Nanobody substitutions against a Lar family restriction alleviation protein

The target is a bacterial restriction alleviation protein of the Lar family, or possibly one domain of it: MAEDKKHNCHVCGLYSEDLPWGKDGQSPTYIICDCCGVEFGNEDYTVESTKKYREEWIKKGAPWFISKAKPLNWSLERQLMNIPNKFK

The starting nanobody, numbered sequentially along its chain, is: EVQLVESGGGLVQPGGSLRLSCAASGFTFDIYPMSWVRQAPGKGLEWVATIGSSGASTYYVDSVKGRFTISRDNAKKSLYLQMNSLRAEDTAVYYCARIARGPGVPDDLSAFDHRGQGTLVTVSS

Backbone model:
């Protein structure tokens, strides 16, 4: 079943208990994603800007913005599966 | 021309407080995350704190959590660091740093594309 994935970063798919773009998906929080470092409401505003940010992030080795938050056995490929379909 | 000018450093006793300021000019301040970094005598640069472009989120190195508060005023194009409960190991030159737009990490100093000349904080008895 396709979830609306409102808890997931548009760039990297990281799950957040907070809703990065609010309950309506249109109210960005401007919180910085712990994983990819995007600021919700900024570089993730359009599909094109989201993909550009993601490409640059992956090119740099997909570093975590908060390195201590990176889970053991983290997989970039598995996390990218959680990106909302509109932003893939 | 991007300019970042730090101020507010000085000599303070352990347990004391200082408030650092950074005046920004030459760029659209409110679209950049900003950081404070510091360099202790004879050591490399250490990331201290980062604040998102709107001020909605803040991040700190563990050694300063609960003691330092980063803040910003986008209308005044200013970045601040309130430092409380200062310790001798906080002695350093403190720099205001702009994070380049795009992916970067606060503890990877290559993410900063500009910094000021620094302000010296000395914590000594």
């Amino acid at each position: 079943m396709a979830e609306d994935k409102k808890h997931n970063c548009h760039v990297c798919g990281l799950y957040s208990e907070d809703l990065p773009w609010g309950k309506d998906g249109q109210s960005p929080t401007y919180i910085i994603c712990d994983c990819c470092g995007v600021e919700f409401g900024n570089e993730d505003y359009t599909v094109e800007s989201t993909k550009k940010y993601r490409e640059e992030w992956i090119k740099k080795g997909a570093p975590w913005f908060i390195s201590k938050a990176k889970p053991l056995n983290w997989s970039l490929e598995r996390q990218l599966m959680n990106i909302p379909n509109k932003f893939k | 021309e991007v300019q970042l000018v730090e101020s507010g450093g000085g000599l303070v006793q352990p347990g004391g407080s200082l408030r650092l300021s950074c005046a920004a000019s030459g760029f659209t301040f409110d679209i950049y995350p900003m950081s404070w970094v510091r360099q202790a005598p004879g050591k490399g640069l250490e990331w201290v704190a980062t604040i998102g472009s709107s001020g909605a989120s803040t991040y700190y190195v563990d050694s300063v959590k609960g003691r330092f508060t980063i803040s910003r005023d986008n209308a005044k194009k200013s970045l601040y660091l309130q430092m409380n409960s200062l310790r001798a190991e906080d002695t350093a030159v403190y720099y205001c740093a702009r994070i380049a737009r795009g992916p970067g990490v606060p503890d990877d100093l290559s993410a900063f594309d500009h910094r000021g000349q620094g302000t010296l904080v000395t914590v000594s008895s």

All structures and binding changes described here are computed predictions, not laboratory measurements.

As a result of Gly104→His in the binder's CDR3, predicted affinity increases greatly. Glycine only grazes the target's Phe65, whereas histidine lays a ring against it, probably covering exposed hydrophobic surface. Elsewhere, the backbones of binder Ile31 and Gly102 gain hydrogen bonds to target Asn42 and Glu43, respectively, and binder Arg101 settles against Glu43. His104 is carried forward.

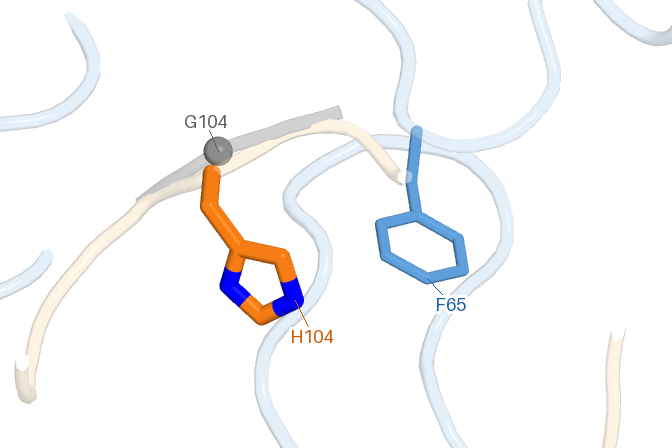
Gly104→His beside target Phe65, with the old residue in gray, the new one in orange and the target's residues in blue. These views use one predicted model apiece and draw its polar contacts as dashes; the text follows the consensus of the predictions, so the two can differ.

If Pro106→Val is engineered into CDR3, the target is expected to find the binder a tighter partner. Proline rests on target Phe65; valine keeps that contact, reaches Ile66 and forms a backbone-to-backbone hydrogen bond with Phe65. Unlike proline, valine has an amide hydrogen to donate, which may explain the gain. The binder's contacts with target Glu43, including the Arg101 salt bridge, are lost. Val106 is kept.

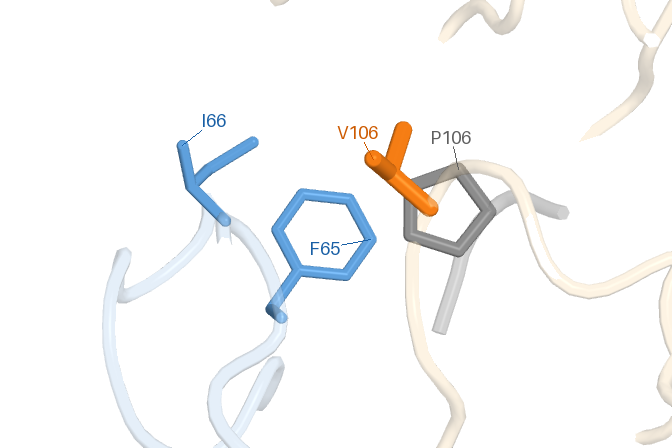
Pro106→Val with target Phe65 and Ile66.

Carrying Tyr59→Arg in CDR2, the binder is predicted to bind far more weakly than the best design so far. Tyrosine spans the target's Ile32, Phe65 and Ile66. Arginine gains a salt bridge to Asp34 and a hydrogen bond to the Ile32 backbone, but packs only against Ile66. Other contacts rearrange, and hydrogen bonds from binder Ser54 and Arg101 disappear. The new polar contacts seem a poor exchange for a ring on this hydrophobic patch, and Tyr59 stays.

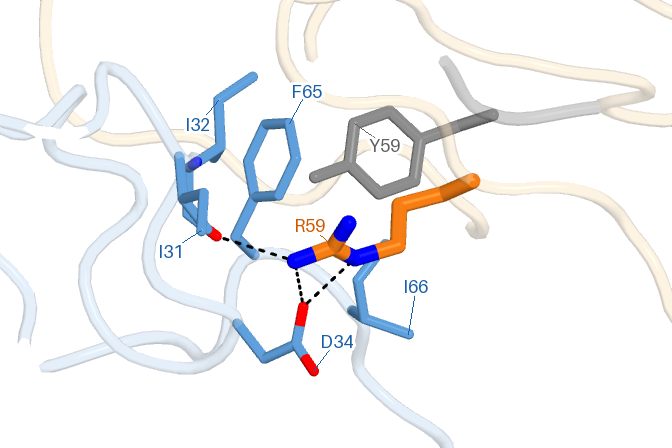
Tyr59→Arg with target Ile31, Ile32, Asp34, Phe65 and Ile66.

The CDR3 pair Gly102→Lys/His104→Leu is flagged for a large predicted affinity loss. Beforehand, Gly102 lightly brushes target Tyr53 and Glu56, and His104 lies against Phe65. The variant cannot be placed reliably on the target, so contacts cannot explain the loss or assign it to either substitution. Neither is kept.

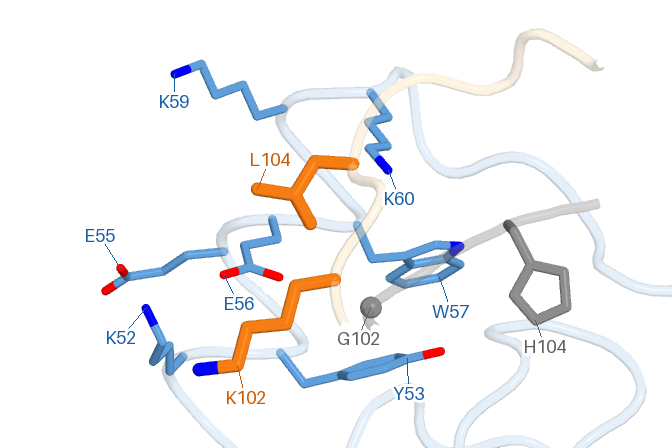
Gly102→Lys/His104→Leu laid onto the earlier design's pose, near target Tyr53, Glu56, Trp57 and Lys60.

With Ala56→Pro/Gly102→Trp, modelled affinity decreases. In CDR2, alanine's packing against target Tyr30 gives way to glancing contacts with Thr29, Tyr30 and Ile31. Tryptophan reaches target Glu56, but binder Pro103 loses its hydrogen bond to Lys60, Val105 leaves Pro63, and Ser54 loses a hydrogen bond to Glu39. Either substitution could distort its loop, and both are dropped.

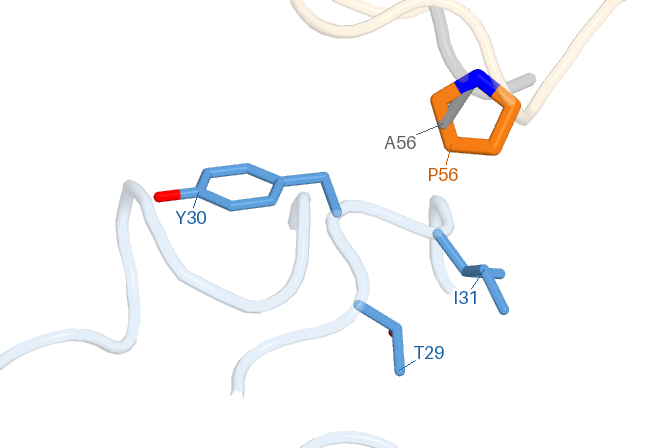
Ala56→Pro with target Thr29, Tyr30 and Ile31.

If Ala56→Tyr/Arg101→Asn is introduced, the binder is expected to remain about as tight a partner. Tyrosine keeps the contact with target Tyr30 and adds target Ile31, while binder Ser57 gains a hydrogen bond to the Tyr30 backbone. In CDR3, the shorter asparagine loses arginine's hydrogen bond to target Asn42. The effects may cancel or may both be small; the pair is not adopted.

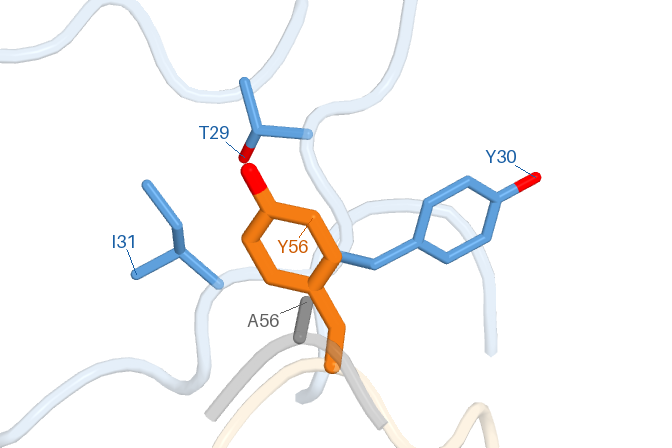
Ala56→Tyr with target Thr29, Tyr30 and Ile31.

Carrying Val105→Pro in CDR3, the binder is essentially unchanged in predicted binding. Both compact, nonpolar side chains sit against target Pro63. Binder His104 loses its contact with Phe65 and Ser54 a hydrogen bond to Glu39, and the contacts do not show why this costs so little. Val105 remains.

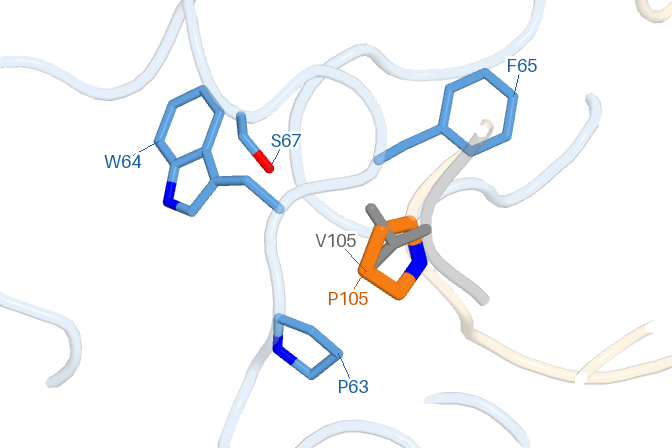
Val105→Pro with target Pro63, Trp64, Phe65 and Ser67.

For Ser57→Phe/Tyr59→Trp in CDR2, the prediction flags a large affinity loss. In the best design so far, Ser57 nestles against target Ile32 and hydrogen-bonds to its backbone, while Tyr59 covers Ile32, Phe65 and Ile66. No dependable binding arrangement emerges for the variant. Two larger rings might crowd this patch, but that is conjecture. Both substitutions are discarded.

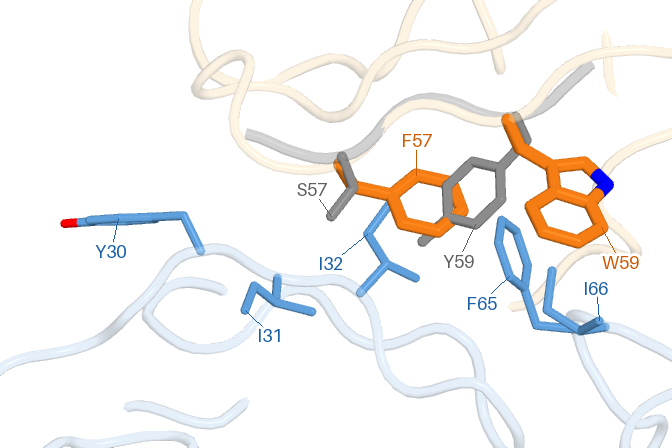
Ser57→Phe/Tyr59→Trp with target Tyr30, Ile31, Ile32, Phe65 and Ile66.

As a result of Pro33→Leu/Ser54→His, computed affinity increases. In CDR1, proline has no lasting target contact, whereas leucine reaches the hydrophobic side chain of target Ile32. In CDR2, histidine stays against target Tyr30 but gives up serine's hydrogen bonds to Glu39. Added nonpolar burial plausibly outweighs those bonds, although neither substitution is tested alone. Both are carried forward.

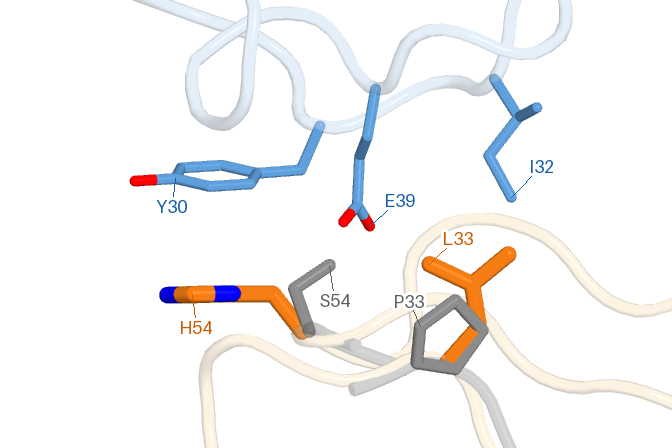
Pro33→Leu/Ser54→His with target Tyr30, Ile32 and Glu39.

If His54→Trp/Arg101→Leu is built into this design, the target is predicted to find it a looser partner. Tryptophan meets target Tyr30 as histidine does, but leucine cannot replace arginine's hydrogen bond to target Asn42. Binder Ile31 also loses its bond to Asn42, although Leu33 gains contact with Phe65. Releasing Asn42 altogether may contribute, but a cost from tryptophan cannot be excluded. The pair is dropped.

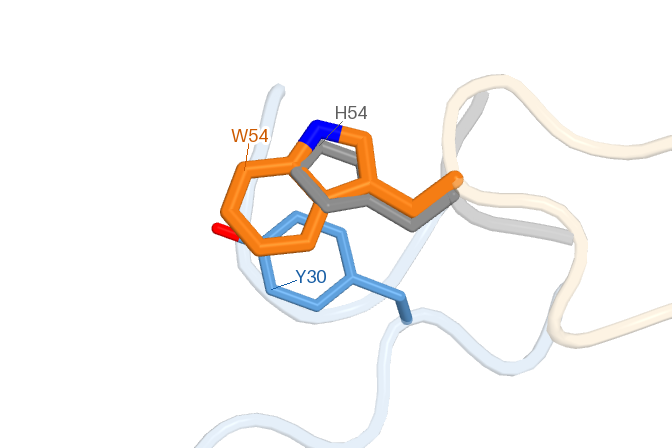
His54→Trp with target Tyr30.

Carrying Val106→Leu, the binder is level with the best design so far in modelled binding. Leucine preserves the backbone hydrogen bond with target Phe65 and the packing against Phe65 and Ile66. This suggests that a free backbone amide and an aliphatic side chain matter more than exact size. Val106 stays.

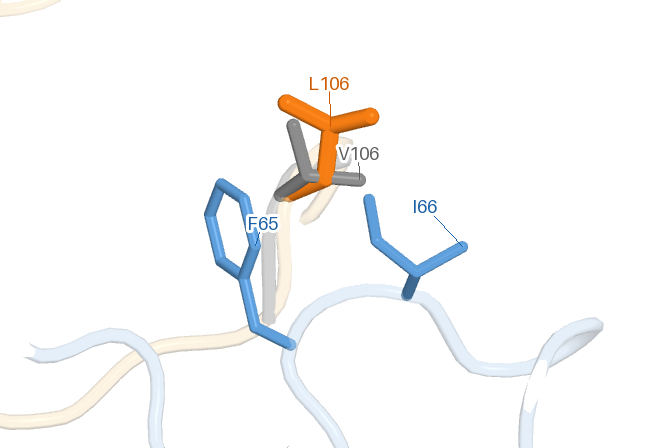
Val106→Leu with target Phe65 and Ile66.

Ala56→Leu registers as roughly neutral for predicted affinity. Alanine sits against target Tyr30, while the larger leucine only skims Thr29 and Tyr30, and binder Ser57 loses its hydrogen bond to the Ile32 backbone. The extra bulk appears to buy nothing, and Ala56 is retained.

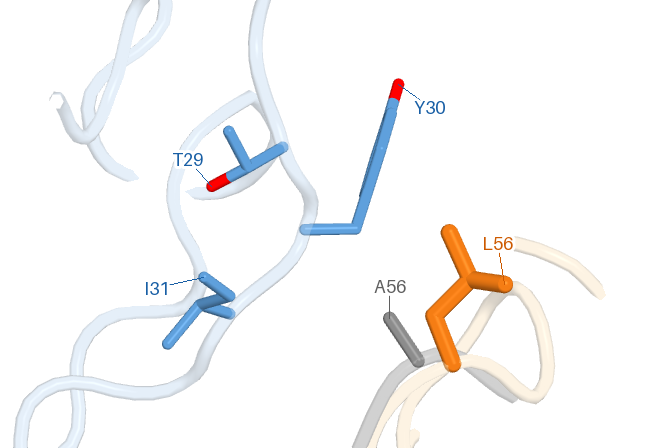
Ala56→Leu with target Thr29, Tyr30 and Ile31.

With His54→Tyr/Val105→Lys, predicted affinity falls. Binder position 54 still touches target Tyr30 and position 105 still touches Pro63, so the contacts leave the loss unexplained. Placing a charge against nonpolar Pro63 may be costly, but lysine's effect cannot be separated from tyrosine's. Neither is kept.

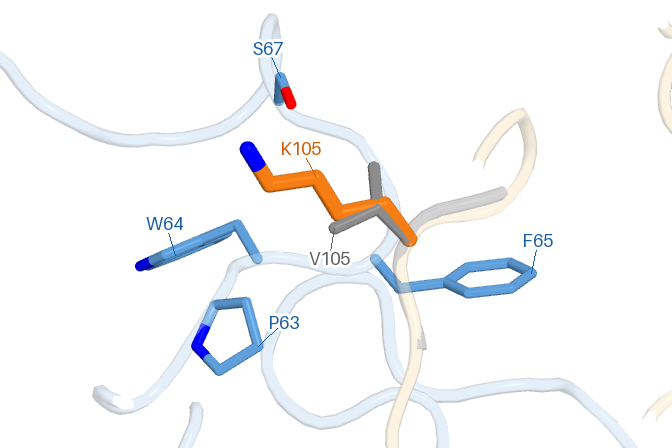
Val105→Lys with target Pro63, Trp64, Phe65 and Ser67.

If Ser57→Asn/Tyr59→Val is introduced, a looser complex is expected. Asparagine reproduces serine's contacts with target Ile32, but valine reaches only Ile66, giving up tyrosine's contacts with Ile32 and Phe65. Binder Leu33 gains contact with target Glu39, while binder Ile31 loses its bond to Asn42. Reduced coverage of the hydrophobic patch is a plausible cause, as with Arg59, though the pairing prevents a firm attribution. The variant is set aside.

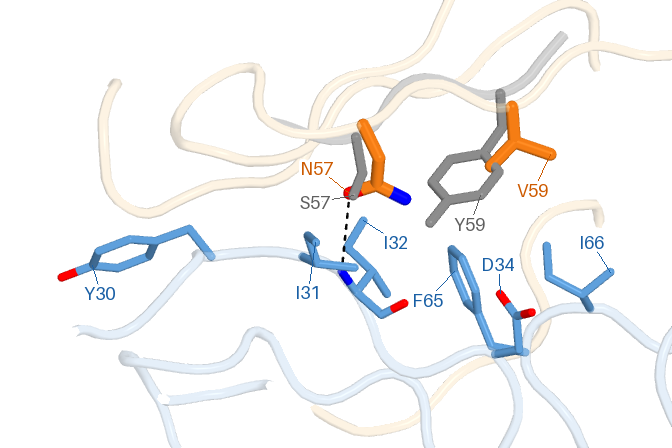
Ser57→Asn/Tyr59→Val with target Tyr30, Ile31, Ile32, Asp34, Phe65 and Ile66.

Carrying His104→Glu, the binder is impaired in predicted binding. The side chain leaves target Phe65 for a salt bridge with Lys60. Binder Leu33 and Ala56 pick up packing contacts, but binder Ile31 and Arg101 both lose their hydrogen bonds to Asn42. The new charge pair apparently does not repay these combined losses, and His104 stays.

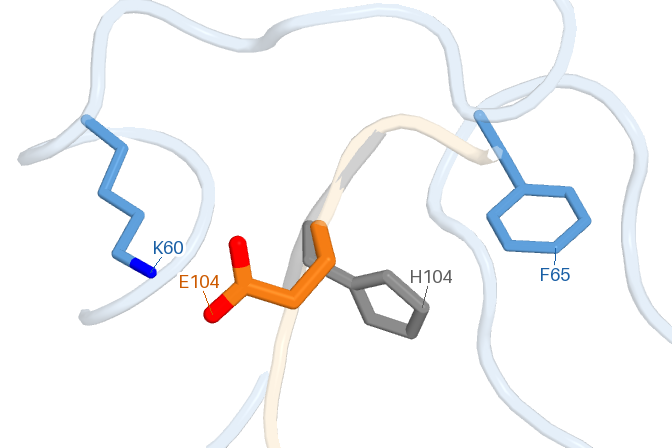
His104→Glu with target Lys60 and Phe65.

For His54→Lys, the prediction flags no real change in affinity. Lysine lies against target Tyr30 as histidine does, presumably using the nonpolar part of its side chain, so a ring seems unnecessary here. His54 is retained.

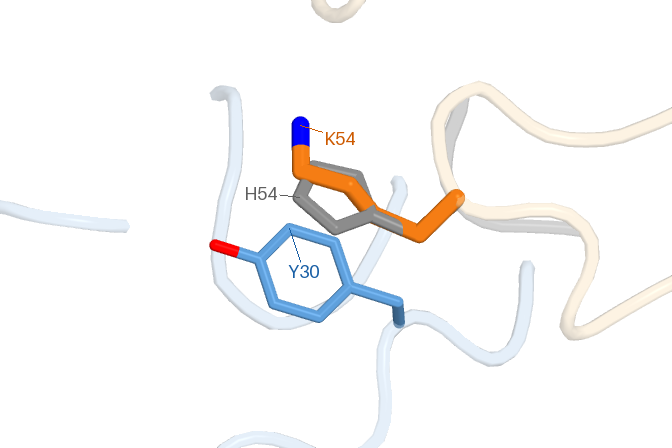
His54→Lys with target Tyr30.

The best design overall carries Pro33→Leu/Ser54→His/Gly104→His/Pro106→Val, has a confidently modelled interface and is predicted to bind far better than the starting nanobody: EVQLVESGGGLVQPGGSLRLSCAASGFTFDIYLMSWVRQAPGKGLEWVATIGSHGASTYYVDSVKGRFTISRDNAKKSLYLQMNSLRAEDTAVYYCARIARGPHVVDDLSAFDHRGQGTLVTVSS

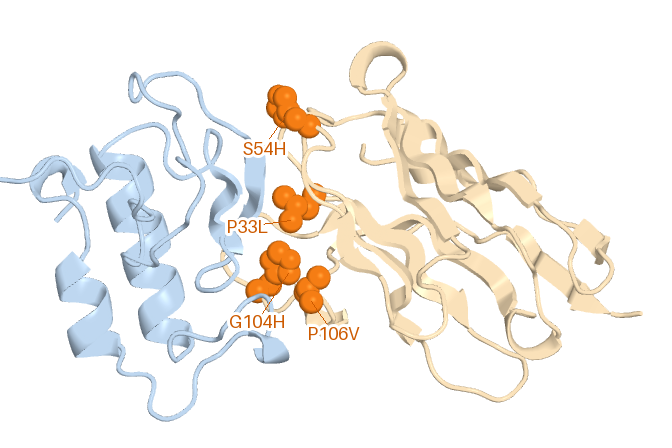
The whole final complex, with the target in pale blue, the binder in pale orange and the side chains that differ from the start as orange spheres.

The predictions favor a binder that covers the target's hydrophobic Ile32, Phe65 and Ile66. On the binder, that means tyrosine at 59 to span all three, histidine at 104 against Phe65, and valine or leucine at 106 to combine packing with a backbone hydrogen bond. Leu33 adds cover on Ile32, though its benefit is seen only together with His54.

Around this core, the favored design keeps a small polar residue at 57 against the target's Ile32 backbone, valine or proline at 105 against Pro63, and Pro103 against target Tyr53, Glu56 and Trp57, with its backbone bonded to Lys60. Further polar links join binder Ser53 to Glu39, framework Asp62 to Lys68, and binder Ile31 and Arg101 to Asn42. Binder positions 31, 53, 62 and 103 are never varied, so their importance is inferred from contacts alone. Positions 54 and 56, beside target Tyr30, allow some latitude: histidine or lysine at the former, alanine or leucine at the latter.

The predictions disfavor trading ring packing at binder positions 59 or 104 for a salt bridge. On the weaker evidence of paired substitutions, they also argue against enlarging Gly102, shrinking Tyr59, placing larger aromatics at 57 and 59 together, putting a charge at 105 and giving up both hydrogen bonds to target Asn42.